Student: A tryptophan, the bulkiest of side chains, sits on a strand of our target, bacterial peptide deformylase. How does a helical minibinder fare against this protein?

The target sequence: MAVREVLVYPDPVLKEISEDVTELNDKIKQVIEDLKDTMESSSHSVGIAAPQIGELYRIIAIDPGKNPKCGQSHGRQIMINPVILKWEGITPFREGCMSVPDYTGNVNRARKILVQYMDENLEEKVIETEGFEAILIQHESDHLDGVLFIDRVISRRTDLFRRKKYK

The starting binder: MSNEEILEIVRLFADVIFKIKIYGRLVRESKKRGLSRHDYYVEQYELDKRIYREQVAEVVAKMNEDDRRRFLKMLRKL

Backbone model:
Amino acid sequence: MAVREVLVYPDPVLKEISEDVTELNDKIKQVIEDLKDTMESSSHSVGIAAPQIGELYRIIAIDPGKNPKCGQSHGRQIMINPVILKWEGITPFREGCMSVPDYTGNVNRARKILVQYMDENLEEKVIETEGFEAILIQHESDHLDGVLFIDRVISRRTDLFRRKKYK
Amino acid sequence: MSNEEILEIVRLFADVIFKIKIYGRLVRESKKRGLSRHDYYVEQYELDKRIYREQVAEVVAKMNEDDRRRFLKMLRKL
């Protein structure tokens, strides 16, 4: 159980496809706990994906309620092998990421999604969600496919914003 | 149309072209590795290619032959 170093673009691990989890062994349990510890160590982090701590497994952790502008959500969750089954609508959102500390960017995401995943006990769940939680799940799920939010901006000139020294 | 005007239209395709490149890679890698998500990536890849082709056809239909030739040439460089 540890707070892990968060890998930063352009680390090549961030571009790798993560593997499906097929059993809940000691390694997977450790990765889950490390994700929780790492997310909680940052007051601003509302989500993290396993590849961001160098673990190429399809596991994400989210805590959408840490964002005071979050509407309804399903609270803090671990999602294993998440699959977005359905998308509805398009909503712009200005995204940031611990793995891309120098930029934020405007990204279009589905406003509403239906997602299938396994919980920490490898029990299947299906939820429908919208708004900030939906955006967060899409953002974190992209990490599992080696996709960063900066890969999705329409125009880097107009939709990607360099952070000055973080204040 | 000027080259600059054509280029502005071409830039509207940058997002979908980028998505095609991403999903093209994911299709190839998932097949090589035998990943169960391969079918999902194929669906996304085919969808983005269809959107691209439809949008190109709509744009080309409104262009004369010279504009069309320059547009398609510039588009292939993205």
């Amino acid at each position: 159980m540890a707070v892990r170093e968060v890998l930063v673009y352009p680390d090549p691990v961030l571009k790798e496809i993560s593997e499906d989890v097929t059993e809940l062994n000691d390694k997977i349990k450790q990765v889950i706990e490390d994700l929780k510890d790492t997310m909680e160590s940052s007051s601003h982090s509302v989500g993290i994906a396993a590849p961001q701590i160098g673990e190429l497994y399809r596991i994400i952790a989210i805590d959408p309620g840490k964002n005071p502008k979050c509407g309804q959500s399903h609270g803090r969750q671990i999602m294993i092998n998440p699959v977005i089954l359905k998308w509805e609508g398009i909503t712009p959102f200005r995204e940031g990421c611990m793995s891309v500390p120098d930029y934020t960017g405007n990204v279009n995401r589905a406003r509403k999604i239906l997602v299938q995943y396994m919980d920490e006990n490898l029990e299947e769940k299906v939820i429908e969600t919208e708004g900030f939680e939906a955006i967060l799940i899409q953002h974190e799920s992209d990490h599992l496919d080696g996709v960063l939010f900066i890969d999705r901006v329409i125009s880097r000139r107009t939709d990607l914003f360099r952070r000055k020294k973080y204040k | 149309m000027s080259n600059e005007e054509i280029l502005e239209i071409v830039r509207l395709f940058a997002d979908v072209i980028f998505k095609i490149k991403i999903y093209g890679r994911l299709v190839r890698e998932s097949k090589k590795r035998g990943l169960s998500r391969h079918d999902y990536y194929v669906e996304q890849y085919e969808l983005d290619k269809r959107i691209y082709r439809e949008q190109v056809a709509e744009v080309v239909a409104k262009m004369n032959e010279d504009d069309r030739r320059r547009f398609l040439k510039m588009l292939r460089k993205l």

Tutor: The structures and changes in binding we discuss all come from computation, not measurement. Each candidate is compared with the baseline, the best design so far. Substitutions are always in the binder, and the residues they touch are the target's.

Student: What do R37K, Y40G and Q44F do in helix 2?

Tutor: The starting binder has no reliable pose, so its residues have no known partners. This candidate is predicted to bind more weakly and is just as hard to place, leaving the cause unclear.

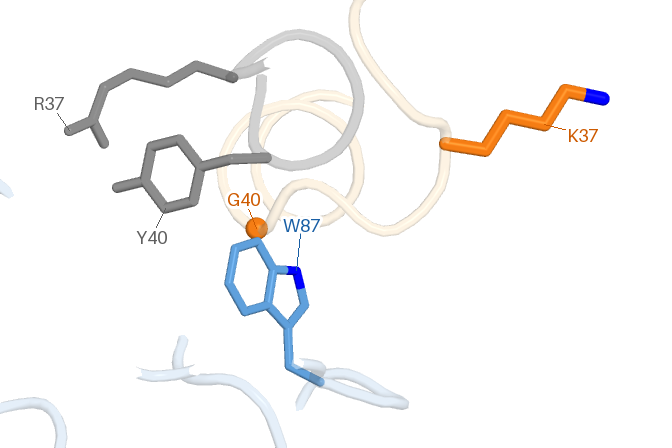
R37K and Y40G near the target's Trp87, with old side chains in gray, new ones in orange and target residues in blue. Throughout, dashed lines are the polar contacts of just the one model drawn; the text goes by what most predictions agree on, which may be fewer bonds.

Student: And D15E, R25Y and R33H in helix 1?

Tutor: They are expected to reduce affinity, again without a dependable pose.

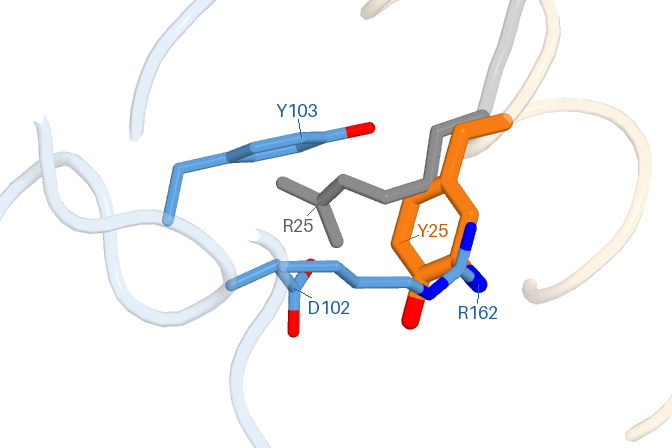
R25Y with the target's Asp102, Tyr103 and Arg162.

Student: What about K19N and Y23K in helix 1, with L35F in the following loop?

Tutor: The modelled interaction gets weaker. There are still no trustworthy contacts to interpret.

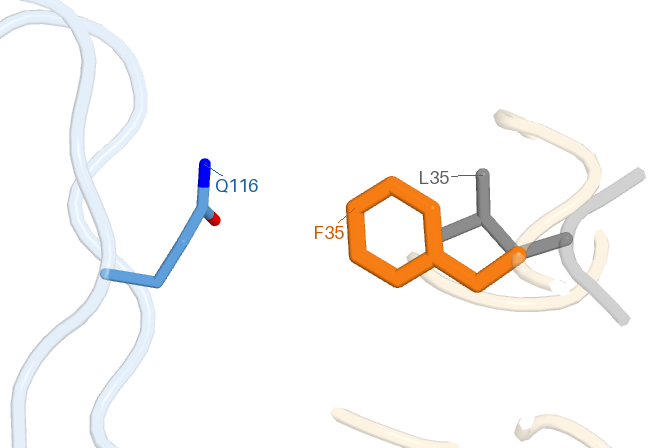
L35F with the target's Gln116.

Student: Suppose E29Y adds a ring to helix 1 while Y41Q removes one from helix 2.

Tutor: That pair is predicted to diminish binding, and the placement remains uncertain.

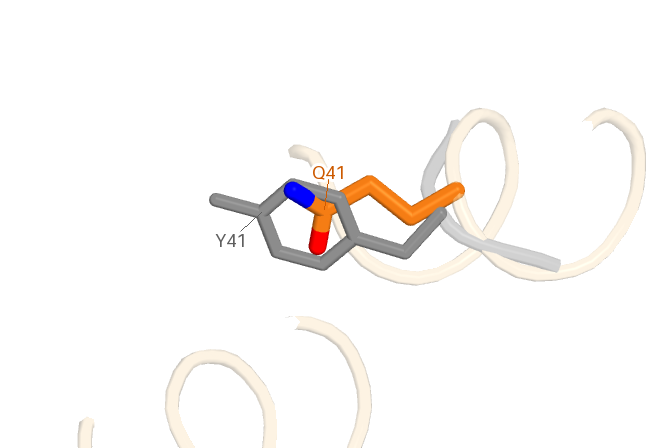
Y41Q, with no target residue close enough to show.

Student: R25A alone shortens a helix 1 side chain and removes its charge. What follows?

Tutor: It is predicted to bind more weakly, with no settled pose to explain why. The starting design remains the baseline.

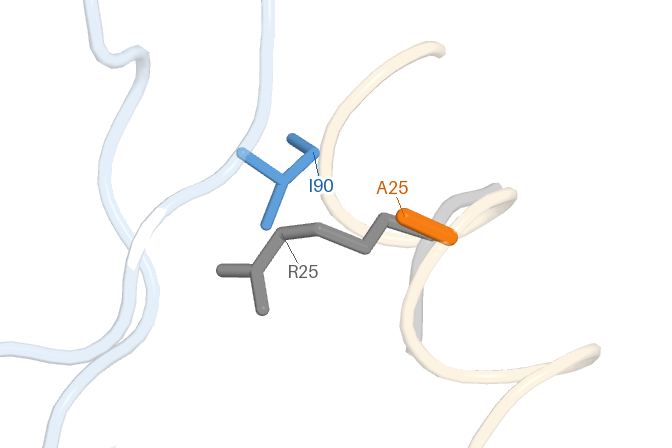
R25A with the target's Ile90.

Student: How about I22L in helix 1 and L78Q at the C-terminus?

Tutor: They are expected to enhance affinity, and both enter the baseline. A credible pose appears, with the binder's Leu22 against the target's Val147, while Gln78 has no lasting partner. Leucine branches farther from the backbone than isoleucine and may fit that hydrophobic spot better, but either substitution could be responsible.

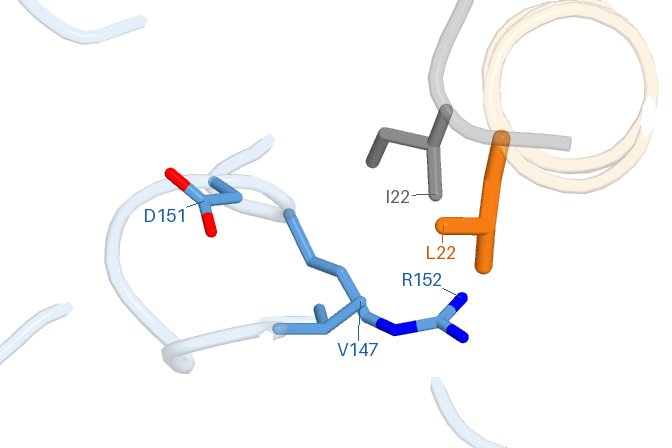
I22L with the target's Val147, Asp151 and Arg152.

Student: Glu65, in helix 3, makes no regular contact with the target. What does E65P do?

Tutor: Predicted binding is about the same, so the baseline stands. Proline has no partner either. Elsewhere, the binder's Arg33 gains a hydrogen bond to the backbone of the target's Ile17, and its Tyr41 stops packing against Asp145.

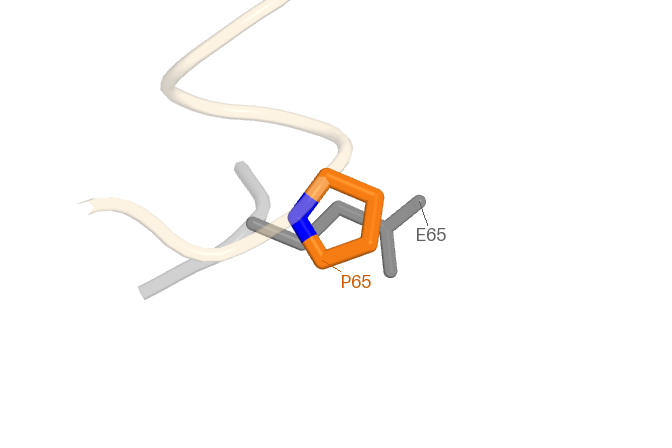
E65P, with no target residue close enough to show.

Student: Leu26 in helix 1 and Tyr41 in helix 2 both lie against the target's Ile17 and Asp145, and the tyrosine hydrogen-bonds to that aspartate. What happens with L26R and Y41W?

Tutor: The modelled interaction gets much weaker, and the pose becomes unreliable. Arginine brings charge beside a hydrophobic isoleucine, while tryptophan is bulkier and lacks the hydroxyl. Either could spoil the fit.

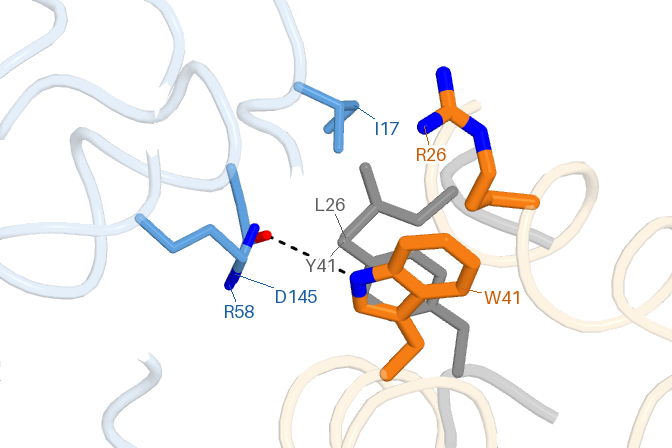
Y41W and L26R with the target's Ile17, Arg58 and Asp145.

Student: Phe18, in helix 1, rests on the target's Val147, Asp151 and Arg152. What if F18Q accompanies Y41M?

Tutor: They are expected to reduce affinity sharply, leaving no dependable pose. Two aromatic surfaces go at once, and methionine cannot replace the tyrosine's hydrogen bond to Asp145. Both losses plausibly matter, though we cannot separate them.

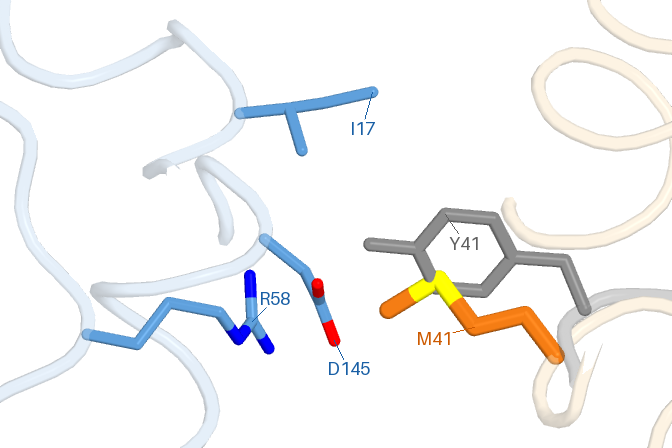
Y41M with the target's Ile17, Arg58 and Asp145.

Student: Glu8, early in helix 1, has no consistent partner. What comes of E8Y?

Tutor: It is predicted to boost binding greatly and joins the baseline. The ring settles against the target's Gly89 and Ile90, probably covering nonpolar surface that suits glutamate poorly. Nearby, the binder's Arg11 now reaches Pro92 and Asn108, and its Leu12 reaches Trp87, although its Arg25 loses a hydrogen bond to the Asp145 backbone. The tyrosine may help seat this whole end of the helix.

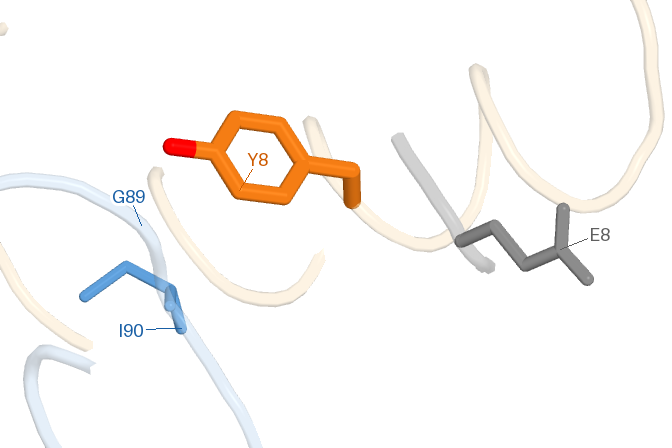
E8Y with the target's Gly89 and Ile90.

Student: Phe13 in helix 1, and Glu43 and Asp48 in helix 2, also lack steady partners. What about F13A, E43R and D48A?

Tutor: This candidate is predicted to bind more tightly and becomes the baseline. Arg43 packs against the target's Leu85 and hydrogen-bonds to its backbone, Ala48 grazes Trp87, and Ala13 has no partner. The binder's Lys19 and Tyr23 now meet Trp87, while its Leu12 shifts from there to Ile90 and its Tyr8 leaves Gly89. Arginine's reach and the removal of an acid beside the tryptophan may both help, but no substitution can be singled out.

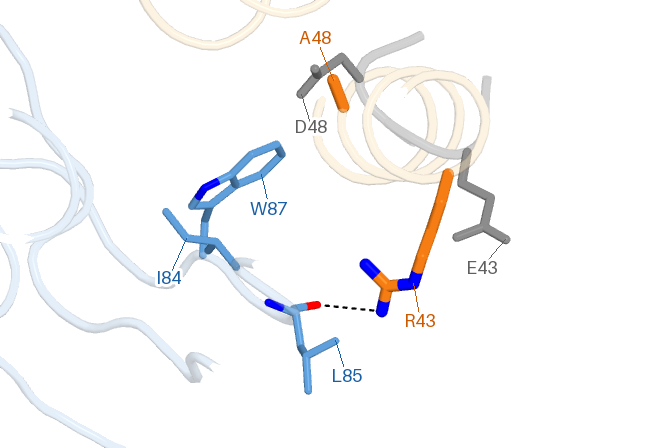
E43R and D48A with the target's Ile84, Leu85 and Trp87.

Student: Now consider Y8S, R37K and Q78L. What do the old residues touch?

Tutor: Tyr8 covers the target's Ile90. Arg37 forms a salt bridge with Asp20, lies against the like-charged Arg58 and hydrogen-bonds to the Pro82 backbone. Gln78 by now hydrogen-bonds to Asn108 and rests on Ile154. The candidate is predicted to bind far more weakly. Serine hardly reaches Ile90, lysine keeps the salt bridge but loses the backbone bond, and leucine keeps only Ile154. The binder's Gln44 also leaves Trp87. Preserving charge or rough size evidently need not preserve hydrogen bonds, though the lost ring could account for much of the drop.

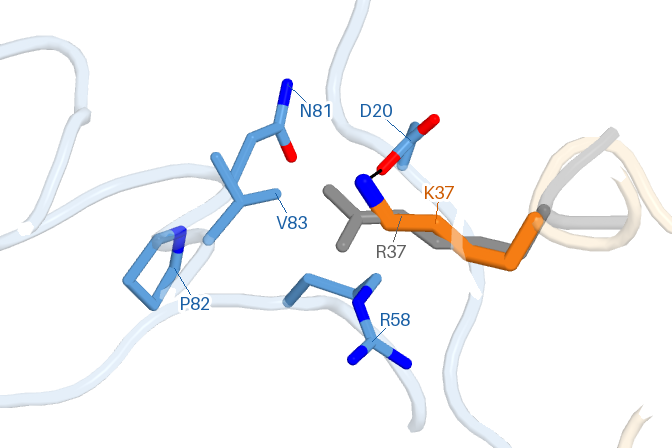
R37K with the target's Asp20, Arg58 and Pro82.

Student: Gln55, in helix 2, has no stable contact. Does Q55E matter?

Tutor: Expected affinity is essentially unchanged, and the baseline stays. The glutamate finds no partner either, so its charge probably has little to act on.

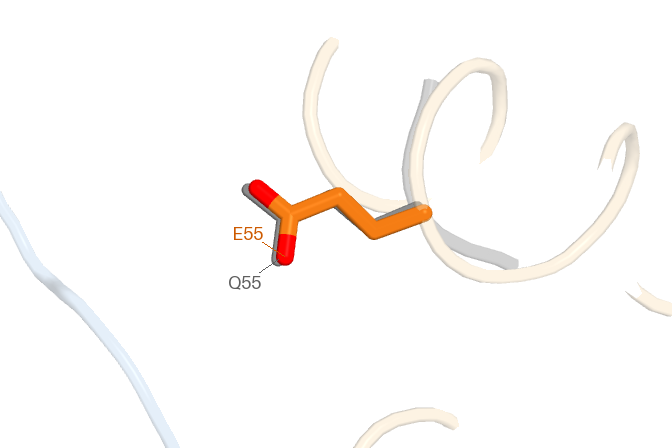
Q55E, with no target residue close enough to show.

Student: In helix 1, Phe18 now lies on the target's Asp151 and Arg152, Lys19 on Trp87, and Glu29 on Ile17. How do F18E, K19L and E29R fare?

Tutor: They are predicted to diminish binding greatly. Glu18 has no steady partner, Leu19 meets Arg152 instead of Trp87, and Arg29 keeps Ile17 while hydrogen-bonding to the backbone of the target's Lys15. The binder's Asp15 gains contact with Asn108 and its Arg33 a salt bridge with Glu16, but its Arg11 loses Ile90, Pro92 and Asn108. The new polar contacts apparently cannot repay the lost packing.

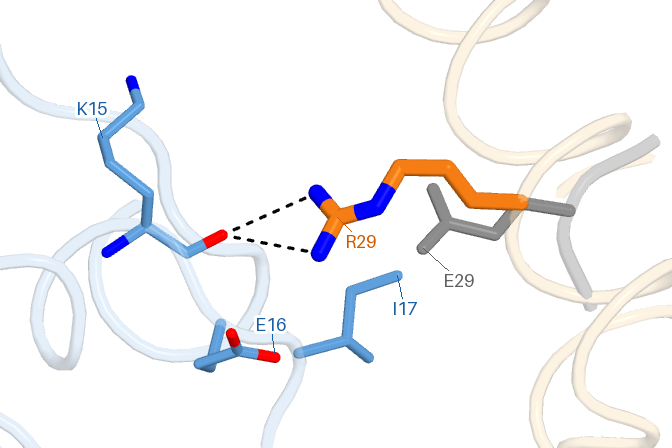
E29R with the target's Lys15, Glu16 and Ile17.

Student: Arg37 engages the target's Asp20, Arg58 and Pro82 from the start of helix 2. What does R37P do by itself?

Tutor: The modelled interaction becomes far weaker, with no reliable pose. This ties a large loss to one position. Proline can supply neither the salt bridge nor the hydrogen bond, and its rigid ring may also alter the local backbone.

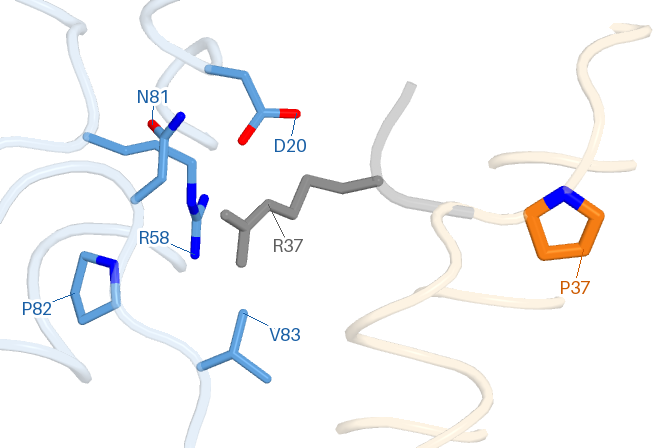
R37P with the target's Asp20, Arg58 and Pro82.

Student: Asp15, in helix 1, touches the target's Ile90 and forms a salt bridge with Arg152, while Leu47, in helix 2, lies on Trp87. What if D15S and L47Y come with R37W?

Tutor: That combination is expected to reduce affinity steeply, and the binder can no longer be placed with confidence. The charges behind both salt bridges disappear, and the larger rings may crowd the interface. Their separate effects are unknown.

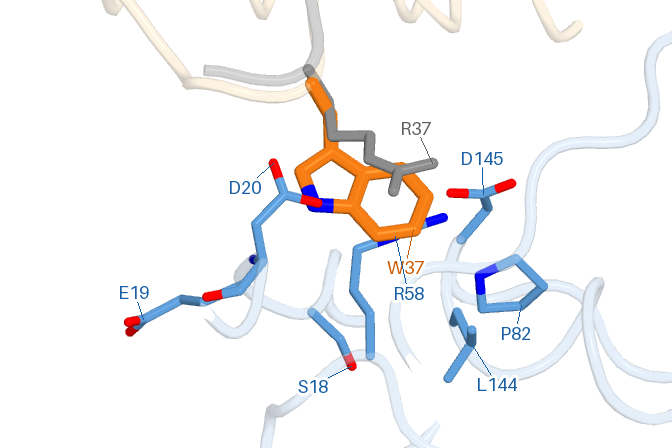
R37W with the target's Asp20, Arg58, Pro82 and Asp145.

Student: Leu12 touches the target's Ile90, Lys19 touches Trp87, and Leu35, in the loop, touches Ile17. What about L12I, K19Q and L35P?

Tutor: The candidate is predicted to bind much more weakly. Ile12 and Gln19 keep their partners, but Pro35 loses Ile17. The binder's Tyr23, Glu29 and Arg37 also stop packing against Trp87, Ile17 and Asp20, respectively. Proline may reshape the loop and disturb both helices, although the other substitutions could contribute.

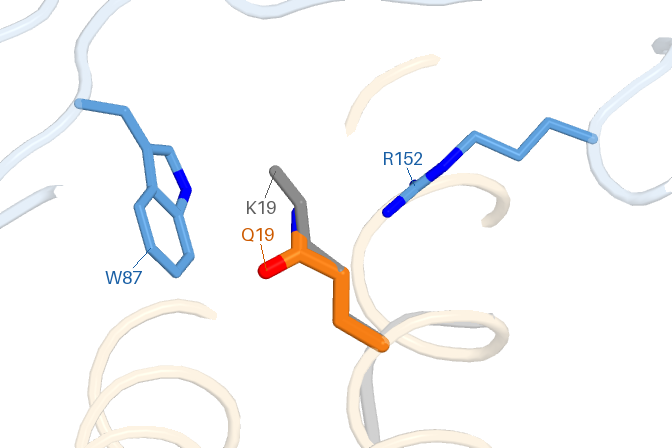
K19Q with the target's Trp87 and Arg152.

Student: With Tyr8 on the target's Ile90 and Leu47 on Trp87, what do Y8R and L47M do?

Tutor: They are predicted to diminish binding. Methionine still meets Trp87, but Arg8 has no lasting partner. The binder's Arg11 loses Asn108, its Tyr23 loses Trp87, and its Arg37 loses the Pro82 hydrogen bond. Losing the ring is the likelier cause, since glutamate and serine also make little contact from position 8, but methionine is not cleared.

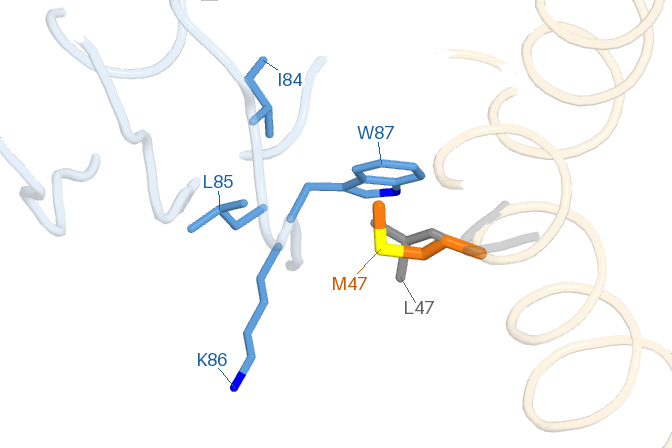
L47M with the target's Ile84, Leu85, Lys86 and Trp87.

Student: Which design comes out best overall?

Tutor: The one carrying E8Y, F13A, I22L, E43R, D48A and L78Q. It has a confidently modelled interface and is predicted to bind far more tightly than the start.

Its sequence: MSNEEILYIVRLAADVIFKIKLYGRLVRESKKRGLSRHDYYVRQYELAKRIYREQVAEVVAKMNEDDRRRFLKMLRKQ

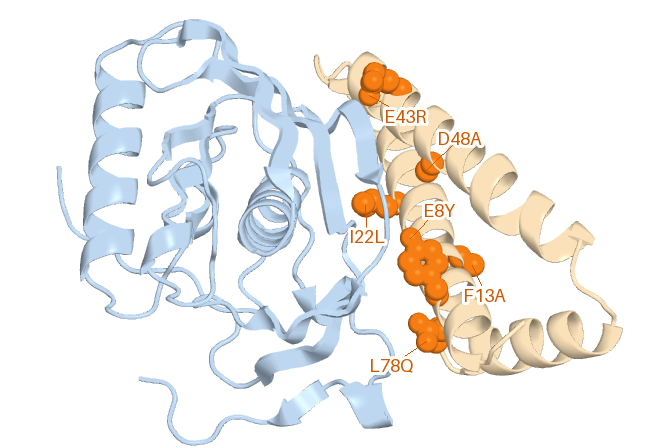
The final complex, with the target in pale blue, the binder in pale orange and side chains that differ from the start as orange spheres.

Student: So what does this target want from a binder?

Tutor: The predictions favor broad packing flanked by specific polar contacts. The clearest evidence supports tyrosine at binder position 8, over the target's Ile90, and arginine at 37, reaching Asp20 and the Pro82 backbone.

The rest is inferred from contacts and grouped substitutions. The target's Trp87 is surrounded by rings and aliphatic chains from the binder's Lys19, Tyr23, Gln44, Leu47 and Ile51. Leucines suit binder positions 12, 22, 26 and 35, against Ile90, Val147 and Ile17, and phenylalanine suits 18, against Asp151 and Arg152. The favored polar pairings are the binder's Asp15 with Arg152, Tyr41 with Asp145, Arg43 with the Leu85 backbone, and Gln78 with Asn108.

The predictions argue against trading the rings at 8, 18 and 41 for small or charged side chains, putting charge at 26, or placing proline at 35 or 37. The substitutions tried at 55 and 65, away from the interface, make little predicted difference.